Substitutions in a nanobody against a Halobaculum protein

The target is a halobacterial output domain-containing protein from Halobaculum, possibly a single domain of it.

Target sequence: MPPEIVHEIVTTIADRNGVQPDQLEPPLAAVVDPDALTTVLRDTSGYVTFEYNGYIVTVGDDGTVTVE

Starting nanobody, numbered sequentially along the chain: EVQLVESGGGLVQPGGSLRLSCAASGFTVSSYNMAWFRQAPGKEREGVSGIISGSGLMYYADSVKGRFTISSDNAKNTVYLQMNSLRPEDTAVYYCARATSLFPRPRDPSEYDYWGKGTLVTVSS

Predicted structure:
């Protein structure tokens, strides 16, 4: 699991929710399997999406994170 | 007994929209990783989009970014591909597939054990 991607997701969403990253519930790993994320992204020039804390998170194969 | 039946293909002008359906029988779609592939004439079959069961995680190829959306309706045991802003290069036979593994490689058709017969999408004026 790439820690930079996880850090960016939780930091961005925590900032938008007005909390610290360690105050987000549920933890990100409870919502998305990090091994699934790594495996799917490694094999393709594509991207994945999932929902976390009411946001749509997009992770590209270059590690780019977008939160909507 | 396992069957996947695609529908919704057809002829559409560039910029148009189509919704493909994959009706599954013999298994529950929410219990498996499901994907859409496409194959254009003279090209290899390529992965377009997929759903990873139990995680809410969806995969998309860069070539369809912002234009295609995968979804499912578990009550109907059906997977959908909403295709918007269609381009001539989207012309292909689209196939629905069920994965054999928990984390299939999207471009590797050998990761999928059952396939539909395909539905033809033609994007042309």
């Amino acid at each position: 699991m790439p820690p930079e991607i996880v850090h960016e997701i939780v930091t961005t969403i925590a900032d938008r929710n007005g909390v610290q990253p360690d105050q987000l519930e549920p933890p990100l790993a409870a919502v998305v399997d990090p091994d699934a994320l790594t495996t799917v992204l490694r094999d393709t020039s594509g991207y994945v999406t999932f929902e976390y804390n009411g946001y749509i998170v997009t992770v590209g194969d270059d590690g780019t994170v977008t939160v909507e | 007994e396992v069957q996947l039946v695609e529908s919704g293909g057809g002829l559409v002008q560039p910029g148009g929209s189509l919704r493909l359906s994959c009706a599954a029988s013999g298994f529950t779609v929410s219990s498996y990783n499901m994907a859409w592939f496409r194959q254009a004439p003279g090209k290899e079959r390529e992965g377009v989009s997929g759903i990873i069961s139990g995680s809410g995680l969806m995969y998309y190829a860069d070539s369809v970014k912002g234009r295609f959306t995968i979804s499912s309706d578990n009550a109907k045991n059906t997977v959908y591909l909403q295709m918007n802003s269609l381009r001539p290069e989207d012309t292909a036979v689209y196939y629905c597939a069920r994965a054999t593994s928990l984390f299939p490689r999207p471009r590797d058709p050998s990761e999928y054990d059952y396939w539909g017969k395909g539905t033809l999408v033609t994007v042309s004026s």

All structures and binding effects described here are predicted by computation, and none has been measured.

1. Q: The starting nanobody is the first template, the design that variants are built on and compared with. What does R105S in its CDR3 do? A: Predicted binding is about the same, so the template stays. Serine trades arginine's salt bridge with target D43 for a hydrogen bond and still packs there, while binder L57 gains contact with target F50. The salt bridge appears dispensable.

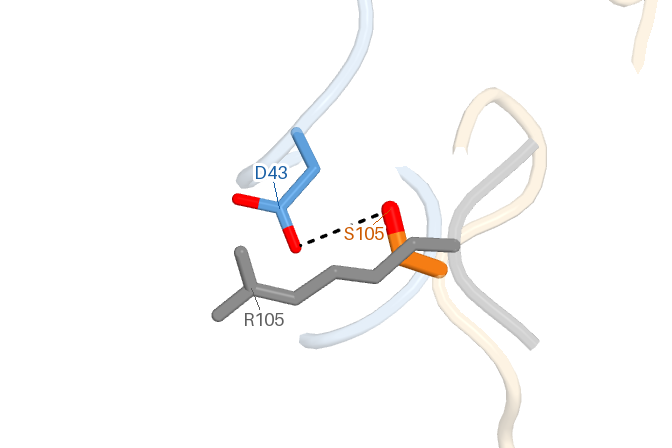
R105S beside target D43, with the old side chain gray, the new one orange and target residues blue, as in all close-ups. Throughout, dashed lines are the polar contacts of just the one model drawn; the description keeps to bonds found in a majority of the models.

2. Q: What follows from L57Y + R107L, in CDR2 and CDR3? A: Predicted binding is weaker, and the template stays. Binder L57 lay against the target's nonpolar V32, L37 and V48, and R107 hydrogen-bonded to target S45. The variant cannot be placed reliably on the target, so its contacts offer no explanation.

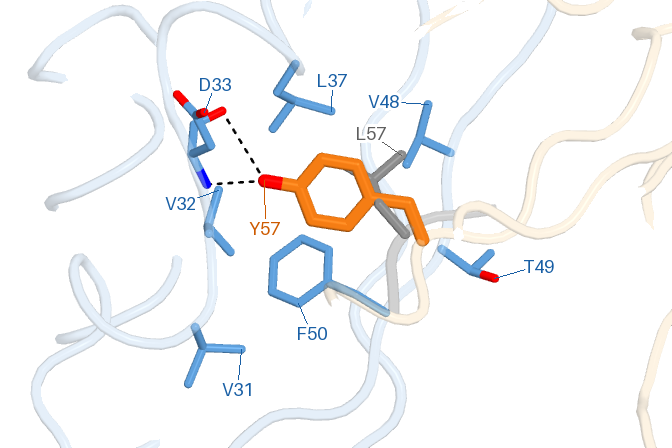
L57Y with target V31, V32, D33, L37, V48, T49 and F50.

3. Q: How does F103S in CDR3 fare? A: Predicted binding hardly changes, and the template is kept. Phenylalanine rested on the target helix at A36 and T39, whereas serine makes no lasting contact. Either the ring contributes little, or a new hydrogen bond from binder R107 to target T44 compensates.

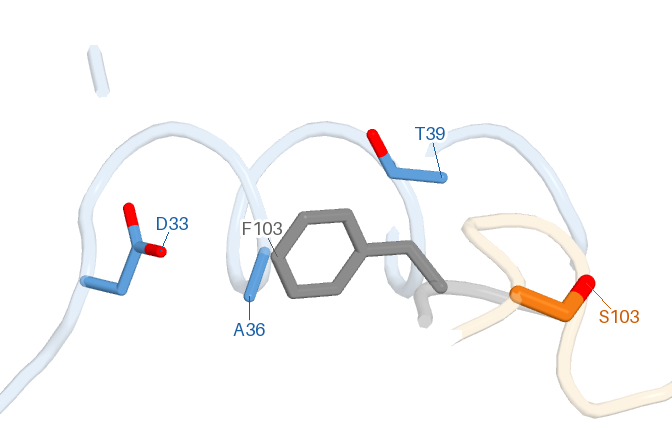
F103S with target D33, A36 and T39.

4. Q: What is the effect of S55G in CDR2? A: Predicted binding is stronger, and this variant becomes the template. Serine only grazed target V31, and glycine has no steady contact, but nearby binder L57 now reaches target F50. Glycine may help the loop settle, although that same contact appeared in variant 1 without benefit.

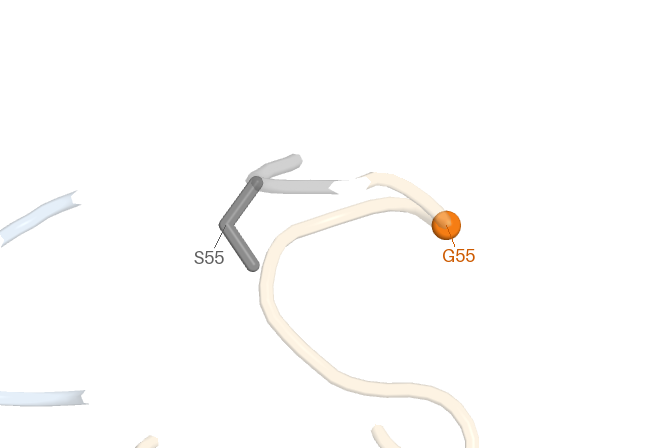
S55G, with the old binder laid onto the new pose and no target residue close enough to draw.

5. Q: What about Y59G + F103M, in CDR2 and CDR3? A: The pair gives weaker predicted binding and is dropped. Glycine loses tyrosine's packing on target V40 and only brushes Y47 and V48. Of the phenylalanine's target partners, D33, A36 and T39, methionine keeps just A36. Since F103S was tolerated, losing Y59 is the likelier cause.

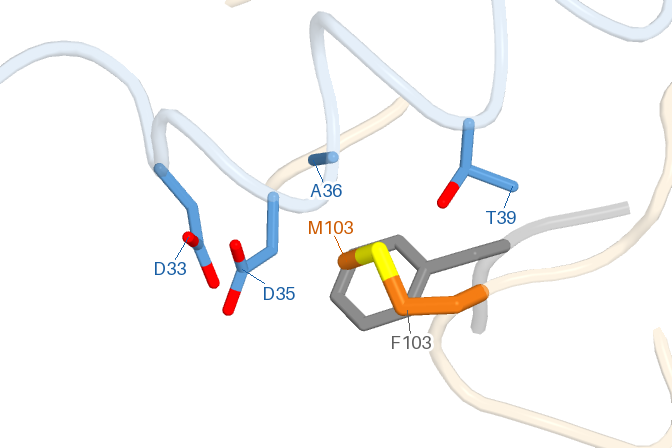
F103M with target D33, D35, A36 and T39.

6. Q: How does F103Y + P104T in CDR3 compare? A: Predicted binding is much stronger, making this the new template. Tyrosine keeps the ring's packing, extends it to target D35 and hydrogen-bonds to target D33, a natural partner for a hydroxyl. Threonine, like proline, only skims target T39 and V40. Binder Y59 gains target V48 and a hydrogen bond to the S45 backbone, which binder D62 gives up. The contacts point to Y103, but neither substitution is tested alone.

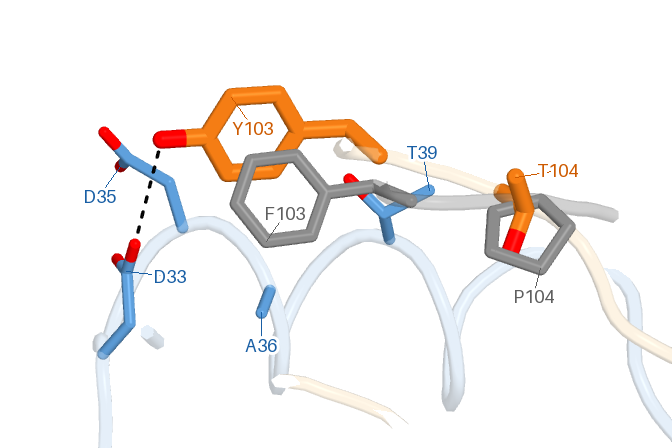
F103Y + P104T with target D33, D35, A36 and T39.

7. Q: What happens with Y59R in CDR2? A: Much weaker binding is predicted, so the template stands. Arginine still packs on target V40 and V48 but loses G46 and the hydrogen bond to the S45 backbone. The bonds from binder Y103 to target D33 and binder R107 to target S45 also disappear, suggesting that Y59 helps position the wider interface.

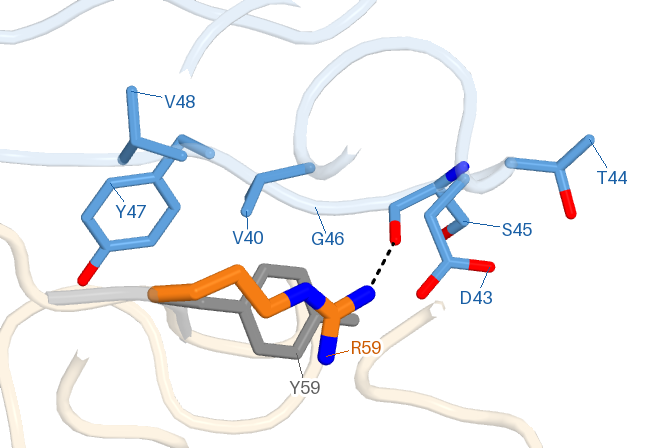
Y59R with target V40, D43, T44, S45, G46, Y47 and V48.

8. Q: What does M58Q + T104I, in CDR2 and CDR3, do? A: Predicted binding is far weaker, and neither substitution is kept. Glutamine retains the backbone pairing with target strand residue T49 and adds another hydrogen bond to it, while isoleucine only grazes target T39. However, binder Y59 loses target S45 and V48, and binder Y103 loses target T39. These losses may outweigh the added bond.

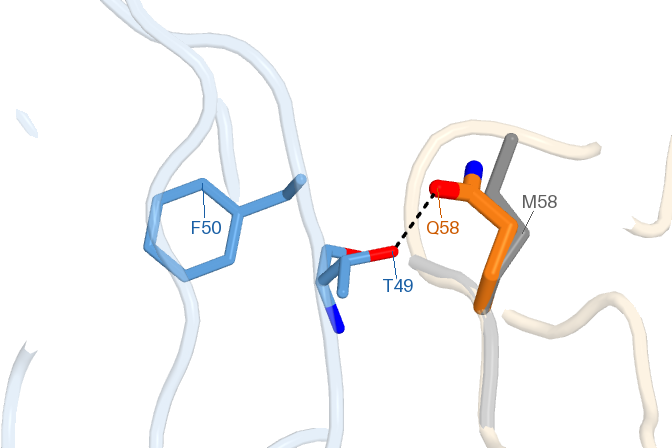
M58Q with target T49 and F50.

9. Q: And T104L + P106F in CDR3? A: This variant is set aside, with much weaker predicted binding. Leucine scarcely reaches target T39, and phenylalanine loses proline's packing on target V40. Binder I52 also leaves V40, Y103 leaves target T39, and D62 replaces Y59 in bonding to target S45. The larger side chains may unseat the loop from the helix.

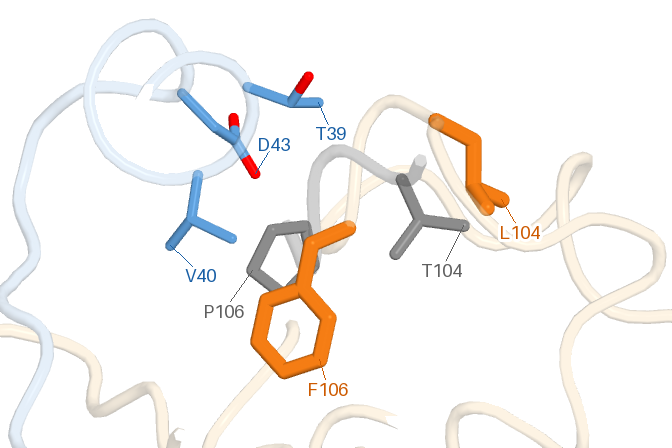
T104L + P106F with target T39, V40 and D43.

10. Q: How does I52E + R105K, in CDR2 and CDR3, fare? A: Predicted binding weakens, so the template remains. Isoleucine packed on target V40, whereas glutamate, a poor match for nonpolar surface, only brushes A36 and V40. Position 105 moves from target T39 to D43, and binder Y59 and R107 lose their hydrogen bonds to target S45. Either substitution could be responsible.

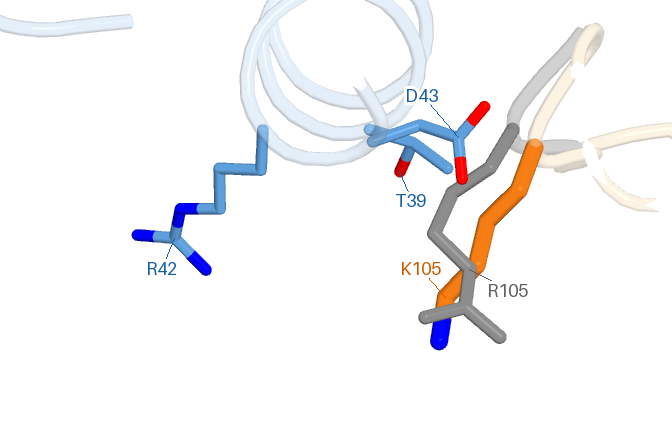
R105K with target T39, R42 and D43.

11. Q: What comes of Y59D + R107K, in CDR2 and CDR3? A: Predicted binding is far weaker, and the template is unchanged. Aspartate keeps only target V40 from tyrosine's contacts and brings negative charge near target D43. Lysine leaves target T44 and S45 for a salt bridge and a backbone hydrogen bond with D43, which apparently cannot offset the losses.

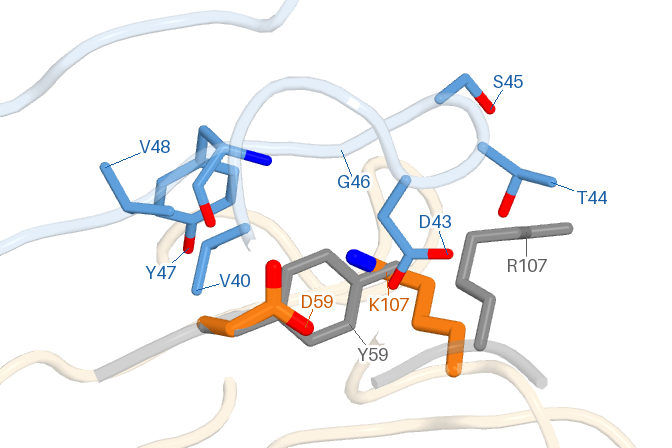
Y59D + R107K with target V40, D43, T44, S45, G46, Y47 and V48.

12. Q: What does L102K + P106A in CDR3 do? A: Stronger binding is predicted, and the variant becomes the template. Proline packed on target V40; alanine instead forms a backbone-to-backbone hydrogen bond with it, plausibly through the amide hydrogen that proline lacks. Lysine lightly touches the acidic target D33, where leucine had no stable contact. Either may contribute, despite lost framework contacts with target G46 and Y47.

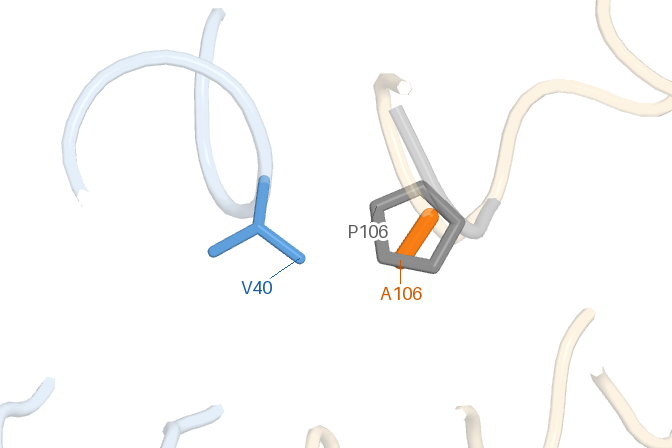
P106A with target V40.

13. Q: What is the effect of G55E in CDR2? A: Predicted binding is weaker, so glycine stays. Where glycine made no lasting contact, glutamate hydrogen-bonds to the backbone of target D33 but sits near its negative charge. Binder Y59 also loses target V48. Repulsion or lost loop freedom may cost more than the bond provides.

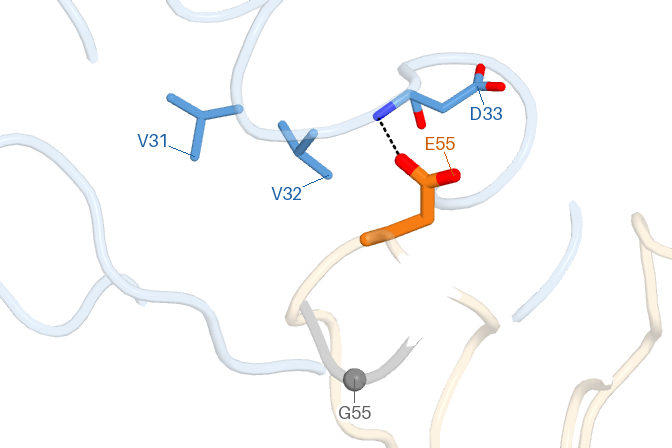
G55E near target V31, V32 and D33, with the old binder laid onto the new pose.

14. Q: What about G55E + T100V, in CDR2 and CDR3? A: Against the template, predicted binding is again weaker, and the pair is discarded. Glutamate bonds to the target D33 backbone and packs there, still facing like charge. Position 100 has no steady contact as threonine or valine, so G55E probably explains the result.

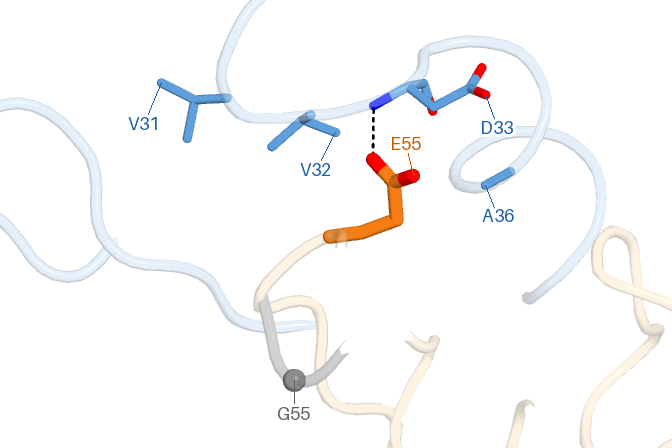
G55E near target V31, V32, D33 and A36, with the old binder laid onto the new pose.

15. Q: How does E111G in CDR3 fare? A: Predicted binding becomes much weaker, and the template holds. Neither residue contacts the target steadily, so the cause seems indirect. Binder Y103 stops packing on target D33, R107 loses its bond to target S45, and R105 approaches the like-charged target R42. E111 may support the shape of CDR3.

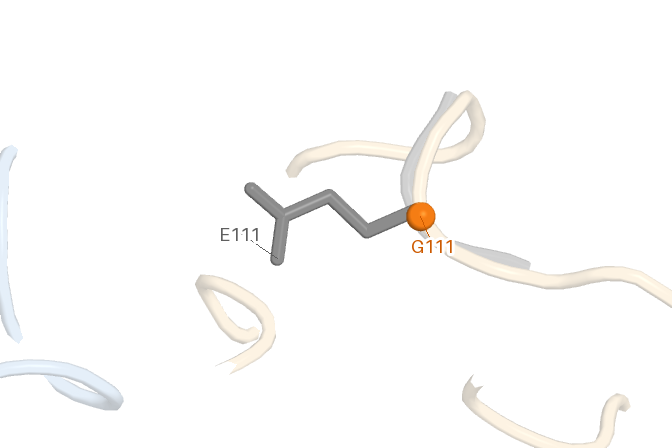
E111G, with no target residue close enough to draw.

16. Q: What follows from T104P + R107F in CDR3? A: The variant is not kept, as predicted binding is weaker. Proline grazes target T39 and V40 just as threonine did. Phenylalanine packs on target T44 but cannot make arginine's hydrogen bond to S45. Binder Y59 also loses target S45 and G46, so a looser hold on this target loop may be the cause.

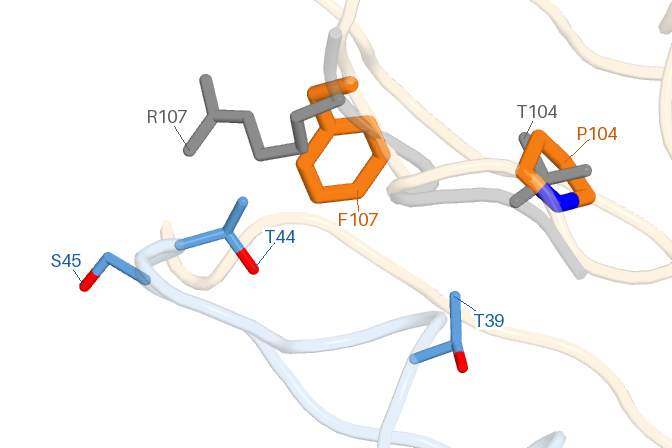
T104P + R107F with target T39, T44 and S45.

17. Q: What does Y103W in CDR3 do? A: Predicted binding is much weaker, and tyrosine stays. Tryptophan keeps only target A36, losing the hydrogen bond to D33 and the packing on D33, D35 and T39. Binder Y59 also loses target S45 and G46. The site seems to suit tyrosine's shape and hydroxyl rather than aromatic bulk.

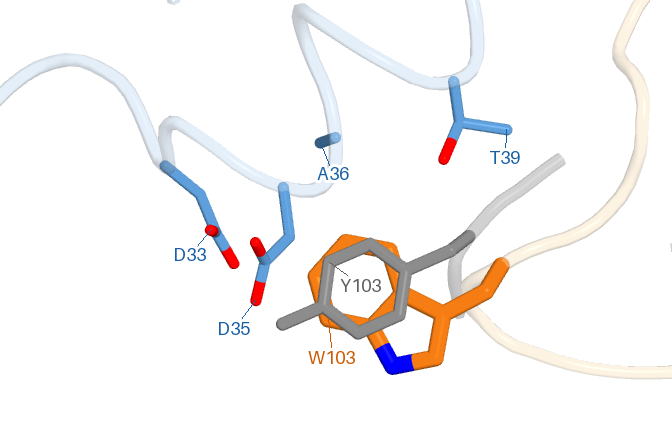
Y103W with target D33, D35, A36 and T39.

The best design overall is variant 12, carrying S55G + L102K + F103Y + P104T + P106A. Its predicted binding is much stronger than the starting nanobody's, and its modelled interface is moderately confident.

Final sequence: EVQLVESGGGLVQPGGSLRLSCAASGFTVSSYNMAWFRQAPGKEREGVSGIISGGGLMYYADSVKGRFTISSDNAKNTVYLQMNSLRPEDTAVYYCARATSKYTRARDPSEYDYWGKGTLVTVSS

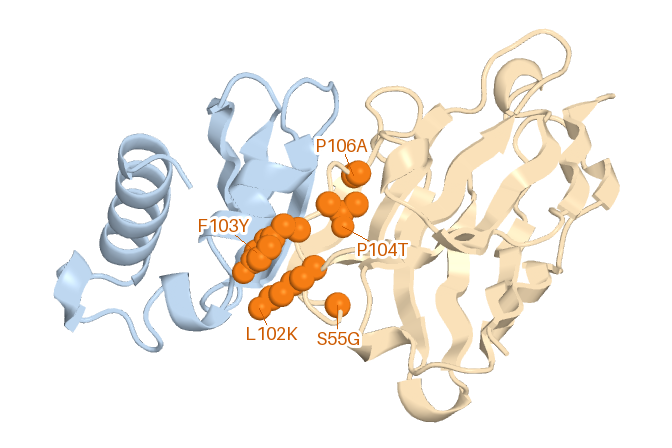
The whole final complex, with the target pale blue, the binder pale orange and side chains that differ from the start as orange spheres.

The predictions favor tyrosine at binder position 59, covering target V40, L41, G46 and V48 and bonding to the S45 backbone, and at 103, lying along the helix and bonding to target D33. They favor retaining nonpolar I52 and L57, against target V40 and the V32, L37, V48 and F50 patch, respectively. Binder M58 and Y60 pair through their backbones with target T49 and Y47. In CDR3, the favored design has a small residue at 106 bonding to the target V40 backbone and arginine at 107 reaching target S45, while position 105 appears more tolerant. G55 and E111 are worth keeping despite having no steady contacts.

The predictions disfavor charged residues at 59, tryptophan at 103 and glutamate at 55, near target D33. Large nonpolar residues at 104 or 106 and glutamate at 52 also look unfavorable, though each is tested only alongside another substitution.